The starting design is a 92-residue helical minibinder set against a PadR-like family transcriptional regulator from Thermosphaera aggregans.

Target sequence: MIKTPLKKYLRLKILEELSIGDKHGYALAKEIFSTIGLKPNTSLLYPLLKMLEREGLISSRKEVHGSRLKKVYTITEKGLEYLKTNNSVMDELRLFEKRMREMKELGIPELLMGLKNIYENLDKLGEKEKHILKDIIRSFHIQLKNVLGEVY

Starting sequence: SDEDLVELAAWLLAVVFHYVIGDPDGEAVNVVFDVFDRDDPDEAAELFESELRRLARSGRISESDARFAVFLYGSLLGRFLSPEVRERLSRF

Predicted structure:
């Protein structure tokens, strides 16, 4: 169904970011998820980092930052080779990231919030409110067609 | 393509878990990344359903949020599912 599993995309993105320079975990999470318009997700990231380290694609060290020790991650030679082997997948990832970032900037998350609010409150709407909603949705569709053209 | 549509659906669902439904711990979005690692659409949908039930039963997300997430999954991806699985999702 999907060409490249989402976790493979995340693993490649981790390696790409570390190829630019060493980073601690929160900086990685911020960079990786923001490029596809999502919030940082360390609970998803850290297991992937552990797997990459076991595979020898990255390594880590502890550094003092203020009064705390933080793990800093670095890509290995094996990790750099893995990136080179997957270069065509990286091109597809960059296109996907650009598209998703632009969708976020267009306000798609807010549109989904609106959809959820309609779904949850449908039983509380009278016929007048439902009629107004139908008109809003119909107008939205017409305006999208005008912007996007009649591409089929 | 079908692949592009599935990738868009994955992102839309991830956005829902991050920005639209309440999950202060952020664990619920991980369901999306597990589900979209599956090759079989029916298996993926059944995993999504079972995980959303688990999250709702544990109180991690509300039952209303779980119903919305499953509704959205079926709306985006139902054309790829067997009729049996599609109907089961619609009755979540």
């Amino acid at each position: 169904m999907i060409k490249t599993p989402l976790k493979k995309y995340l693993r490649l993105k981790i390696l790409e970011e570390l190829s630019i320079g060493d980073k601690h975990g929160y900086a990685l999470a911020k960079e990786i998820f923001s490029t596809i318009g999502l919030k940082p997700n360390t609970s998803l990231l850290y297991p992937l980092l552990k797997m990459l380290e076991r595979e020898g694609l990255i390594s880590s060290r502890k550094e003092v930052h203020g009064s705390r020790l933080k793990k800093v991650y670095t890509i290995t030679e094996k990790g750099l080779e893995y990136l080179k082997t997957n270069n065509s997948v990286m091109d597809e990832l960059r296109l996907f990231e650009k598209r998703m970032r632009e969708m976020k900037e267009l306000g798609i998350p807010e549109l989904l919030m609106g959809l959820k609010n309609i779904y949850e409150n449908l039983d509380k709407l009278g016929e007048k409110e439902k009629h107004i909603l139908k008109d809003i949705i119909r107008s939205f569709h017409i305006q999208l067609k005008n912007v996007l053209g009649e591409v089929y | 393509s079908d692949e592009d549509l599935v990738e868009l659906a994955a992102w839309l669902l991830a956005v829902v878990f991050h920005y639209v439904i309440g999950d202060p711990d952020g664990e619920a979005v991980n369901v999306v990344f597990d589900v979209f690692d599956r090759d079989d659409p029916d298996e993926a949908a059944e995993l999504f359903e079972s995980e959303l039930r688990r999250l709702a039963r544990s109180g991690r997300i509300s039952e209303s949020d779980a119903r919305f997430a499953v509704f959205l999954y079926g709306s985006l991806l139902g054309r790829f599912l067997s009729p049996e699985v599609r109907e089961r999702l619609s009755r979540f």

All structures and binding effects here are inferred by computation, not observed.

Binder helix 1 lays W11, V15 and V20 along a largely hydrophobic surface that includes target M100, I108, P109 and L112, while binder H18 and Y19 hold the loop around target K39. Helix 2 sets F33 against target L6, L10 and L44, and helix 4 sets F68 against target L115, K116 and Y119. Each candidate carries substitutions in the template, the best binder so far.

## Candidate 1: position 65

If D to S at position 65 goes ahead, the template is predicted to be matched as a binder. Binder D65 forms a salt bridge with target K116 but also lies near the like-charged E120, and serine hardly reaches either. Losing an attraction and a repulsion together may cancel out. The template stays.

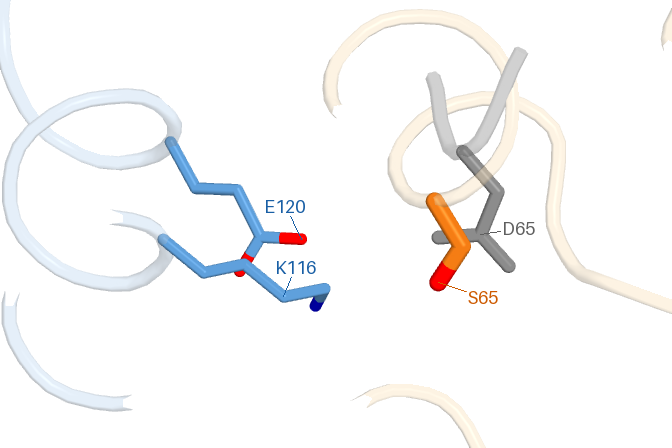
D to S at position 65, with the old side chain gray, the new one orange, and target K116 and E120 blue. Only one of the repeated predictions is pictured each time, with dashes for its possible hydrogen bonds; a bond that most other predictions lack is treated as absent in the text.

## Candidate 2: positions 36 and 37

F to L at position 36 with D to G at position 37 yields a binder expected to grip less firmly than the template. Leucine rests on target T4 instead of L6, and glycine gives up a hydrogen bond to the target L6 backbone and contact with K7. Binder N30 also loses its hydrogen bonds to target N41 and S43. Neither substitution can be blamed separately, and both are dropped.

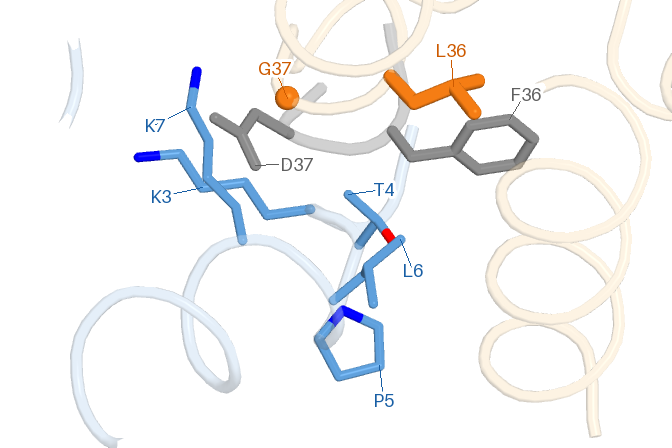
F to L at position 36 and D to G at position 37, beside target K3 through K7.

## Candidate 3: positions 7 and 65

The computed verdict on E to G at position 7 with D to K at position 65 is essentially unchanged binding. Packing against target F96 and the salt bridge to target K116 disappear, while binder D4 pairs with target R99, perhaps compensating. The template stays.

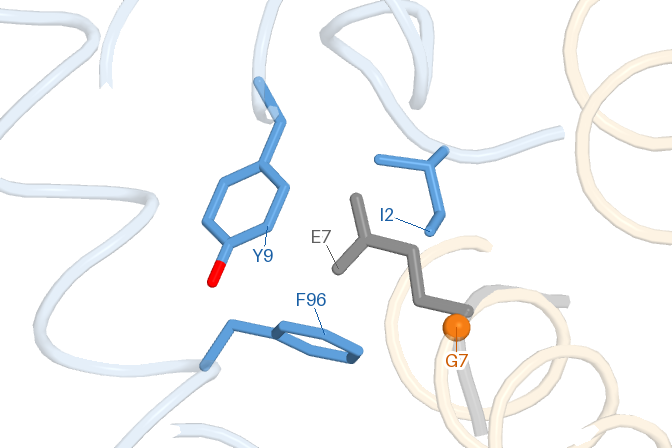
E to G at position 7, with target I2, Y9 and F96.

## Candidate 4: positions 18 and 65

Under H to S at position 18 and D to S at position 65, predicted binding is better. Binder S18 leaves target L38 but keeps its packing and its backbone's hydrogen bond with target K39, and the binder G26 backbone gains a bond to target N41. Binder S65 again gives up the salt bridge.

Since S65 alone is neutral, the gain points to S18, by itself or in combination. A smaller side chain may let the target loop settle against the binder. This candidate becomes the template, with both serines.

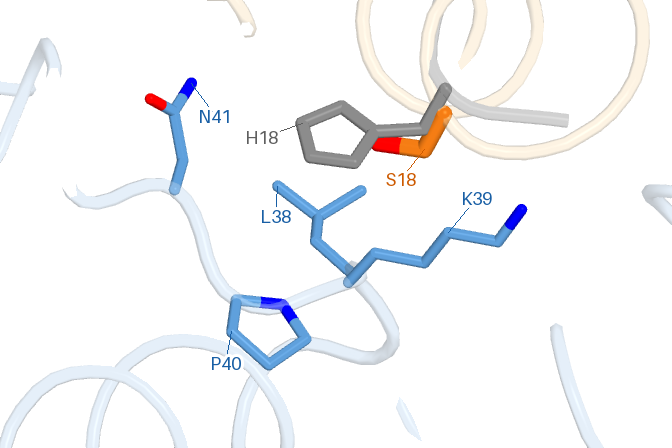
H to S at position 18, beside target L38, K39, P40 and N41.

## Candidate 5: positions 4 and 68

If D to Y at position 4 and F to Y at position 68 go ahead, the candidate is expected to roughly equal the template. Binder position 4 only grazes target R99 either way. Binder Y68 retains the ring's contacts with target L115, K116 and Y119 and adds a hydrogen bond to the L112 backbone, which may merely repay the cost of taking a hydroxyl out of water. Neither substitution is kept.

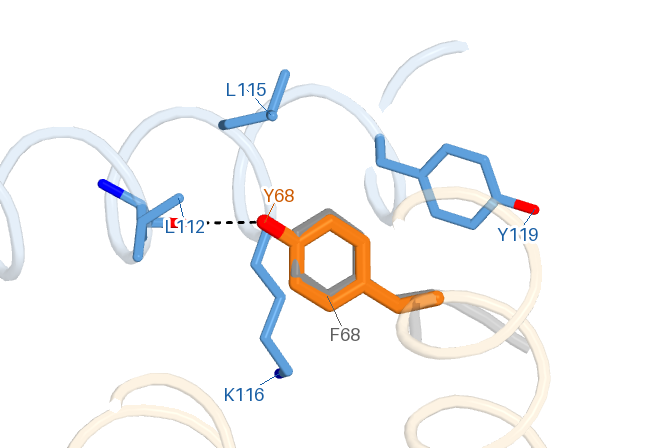
F to Y at position 68, among target L112, L115, K116 and Y119.

## Candidate 6: position 34

D to E at position 34 yields a binder modelled to grip about as firmly as the template. Both acids form a salt bridge with target K7, whose flexible side chain probably accommodates the extra length. The template keeps D34.

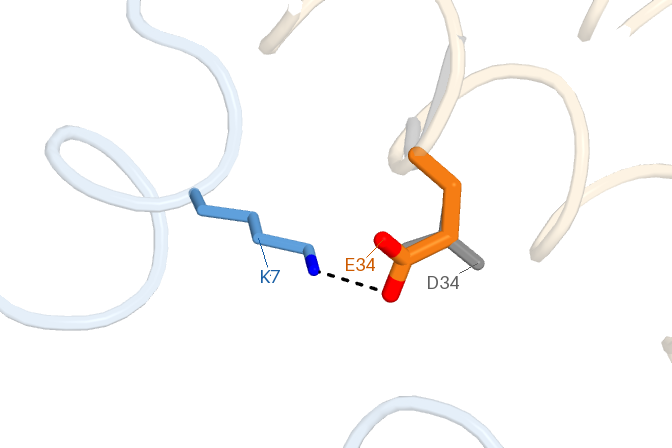
D to E at position 34, with target K7.

## Candidate 7: position 68

The predicted verdict on F to L at position 68 is reduced binding. Phenylalanine lies against target L115, K116 and Y119, whereas leucine finds no lasting contact. Hydrophobicity alone seems insufficient without the ring's reach and flat face. The template keeps F68.

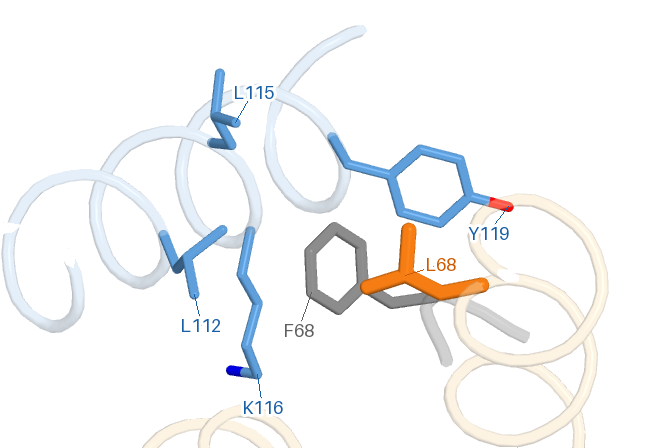
F to L at position 68, with target L112, L115, K116 and Y119.

## Candidate 8: positions 4 and 20

Under D to N at position 4 and V to L at position 20, computed binding is about the same. Binder N4 remains at the fringe of target R99. Binder L20 meets target L112, M113 and K116 just as valine does, so the added bulk finds no new partner. The template stays.

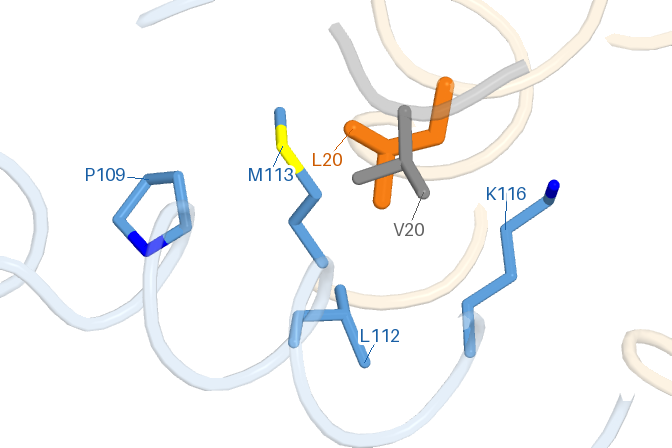
V to L at position 20, near target P109, L112, M113 and K116.

## Candidate 9: positions 8 and 37

If L to M at position 8 and D to E at position 37 go ahead, predicted binding stays level with the template. Binder position 8 goes from brushing target M103 to no persistent contact. Binder E37 leaves target P5 but preserves the hydrogen bonds to the target L6 and K7 backbone, suggesting that either acid suits this spot. Neither substitution is kept.

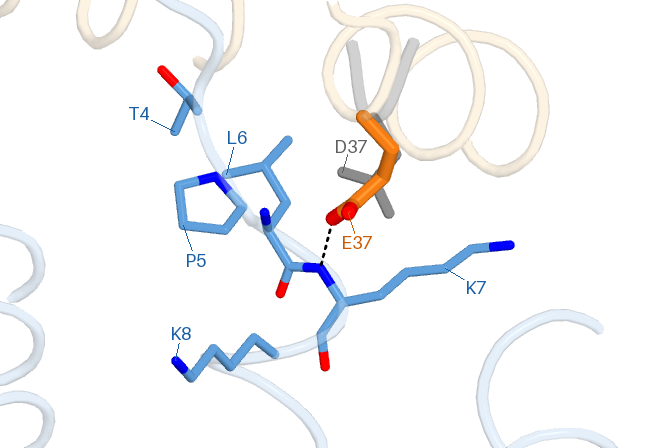
D to E at position 37, beside target T4 through K8.

## Candidate 10: position 33

F to D at position 33 yields a binder predicted to hold the target less firmly than the template does. Aspartate gains a salt bridge with target K7 and still meets L44, but loses the ring's contacts with target L6, L10 and L38. A charge pair apparently cannot replace packing in this leucine cluster. The template keeps F33.

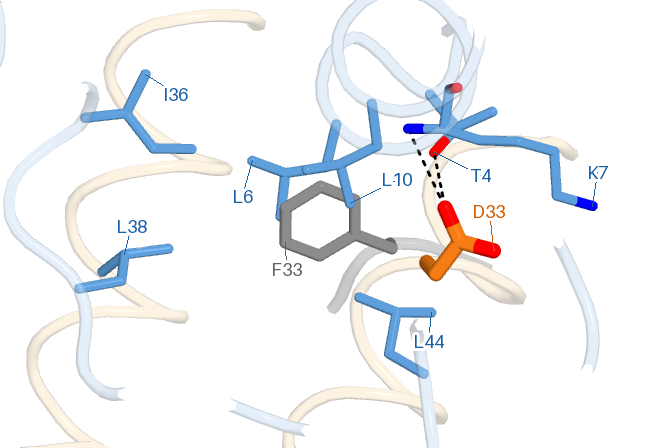
F to D at position 33, among target L6, K7, L10, L38 and L44.

## Candidate 11: positions 14 and 39

The modelled verdict on A to M at position 14 with D to K at position 39 is no appreciable change in binding. Methionine, like alanine, rests on target L38. Binder loop position 39 only skims target M1 with either charge, which may explain why the reversal is tolerated. The template stays.

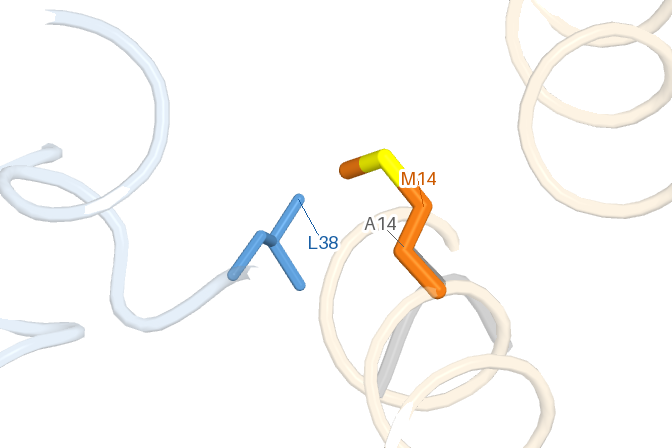
A to M at position 14, with target L38.

## Candidate 12: position 68

Under F to Q at position 68, predicted binding is far worse. Glutamine keeps contact with target Y119 but loses L115 and K116, and binder V15 and V16 both come away from target L112. A polar amide in place of the ring seems to unsettle packing as far away as helix 1. The substitution is dropped.

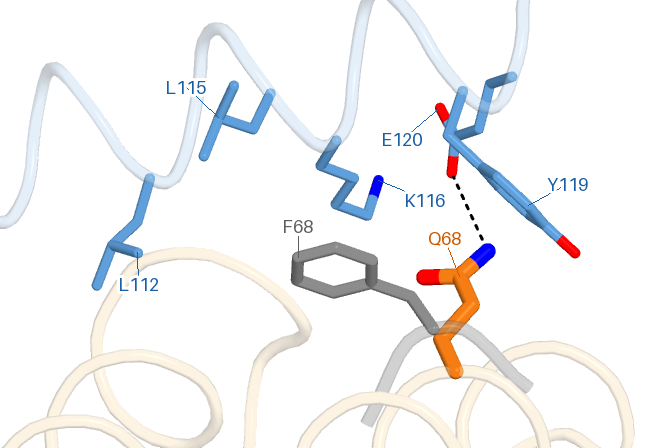
F to Q at position 68, near target L112, L115, K116, Y119 and E120.

## Candidate 13: position 16

If V to F at position 16 goes ahead, the template is predicted to be outperformed. Valine touches target L112, while phenylalanine lies against target K116, plausibly along the nonpolar stem of the lysine. Binder S18 gains a hydrogen bond to the target K39 backbone, and binder Y19 gains one to target K104. Binder V15 and V20 lose target L112, so the benefit may reflect a broader resettling of helix 1. This candidate becomes the template.

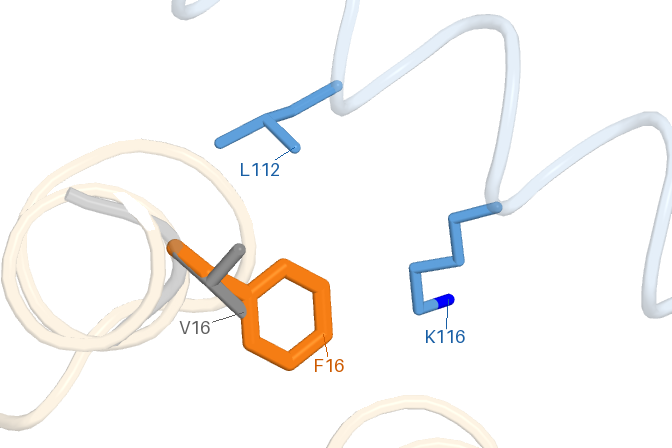
V to F at position 16, with target L112 and K116.

## Candidate 14: positions 6 and 67

V to A at position 6 with R to G at position 67 yields a binder expected to grip about as firmly as the template. Alanine keeps valine's contact with target I2. Where arginine scarcely meets target Y119, the glycine backbone forms a hydrogen bond to it, a gain perhaps offset by glycine's low helix propensity. The template stays.

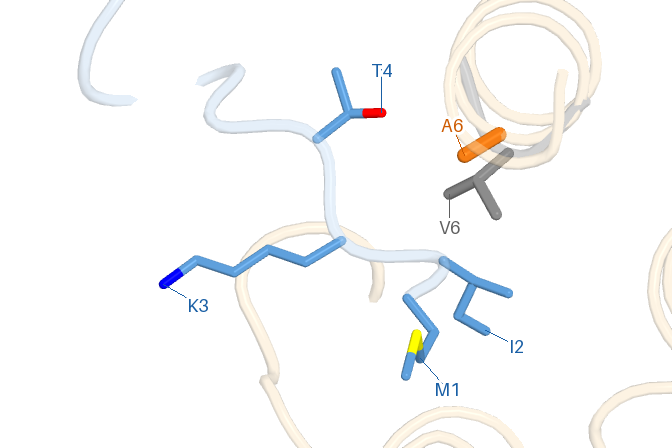
V to A at position 6, beside target M1 through T4.

## Candidate 15: positions 30 and 36

The computed verdict on N to L at position 30 with F to V at position 36 is reduced binding. Binder L30 still meets target L44, but its side chain cannot hydrogen bond to target N41 or S43. Binder V36 rests on target T4, losing contact with target I2 and the backbone bond to T4. Either substitution could be responsible, and both are dropped.

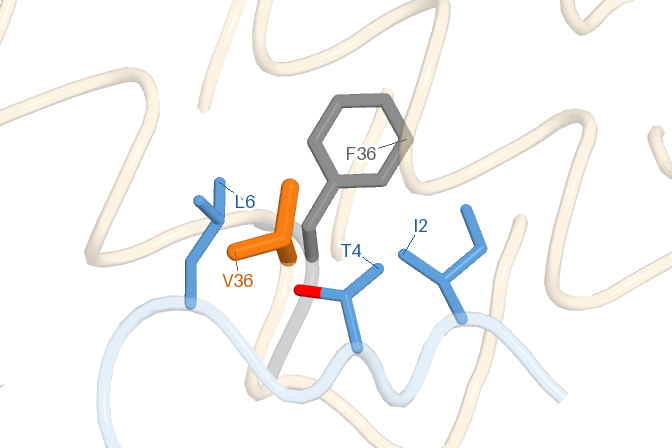
F to V at position 36, near target I2, T4 and L6.

## The final template

Candidate 13 is the best design, with a confidently modelled interface and better predicted binding than the start. It carries V to F at position 16, H to S at position 18 and D to S at position 65.

Final sequence: SDEDLVELAAWLLAVFFSYVIGDPDGEAVNVVFDVFDRDDPDEAAELFESELRRLARSGRISESSARFAVFLYGSLLGRFLSPEVRERLSRF

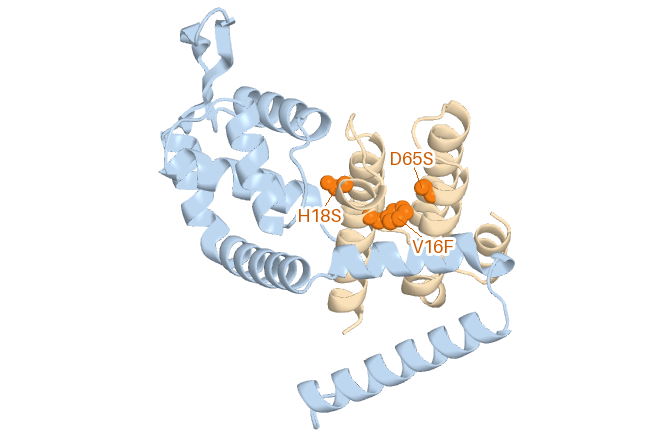
The final complex, with the target pale blue, the binder pale orange and the substituted side chains as orange spheres.

## What the target wants

The predictions favor aromatic anchors at binder position 33, against the target's leucine cluster, and at position 68, against target L115, K116 and Y119, where tyrosine also appears acceptable. On binder helix 1 they favor phenylalanine at 16 and a small serine at 18, tested alongside S65. Binder W11 and Y19 make broad contacts, though neither is tested by substitution.

Either acid serves at binder position 34, opposite target K7. The hydrogen bonds of binder N30 and the ring of F36 look worth keeping: both candidates that lose them fare worse, although their effects are not separated. Binder positions 4, 39 and 65 tolerate changes of charge, and extra bulk at 14 or 20 shows no benefit in the pairs tried. The predictions argue against trading an anchoring ring for an acid at 33, or for a leucine or, above all, a polar amide at 68.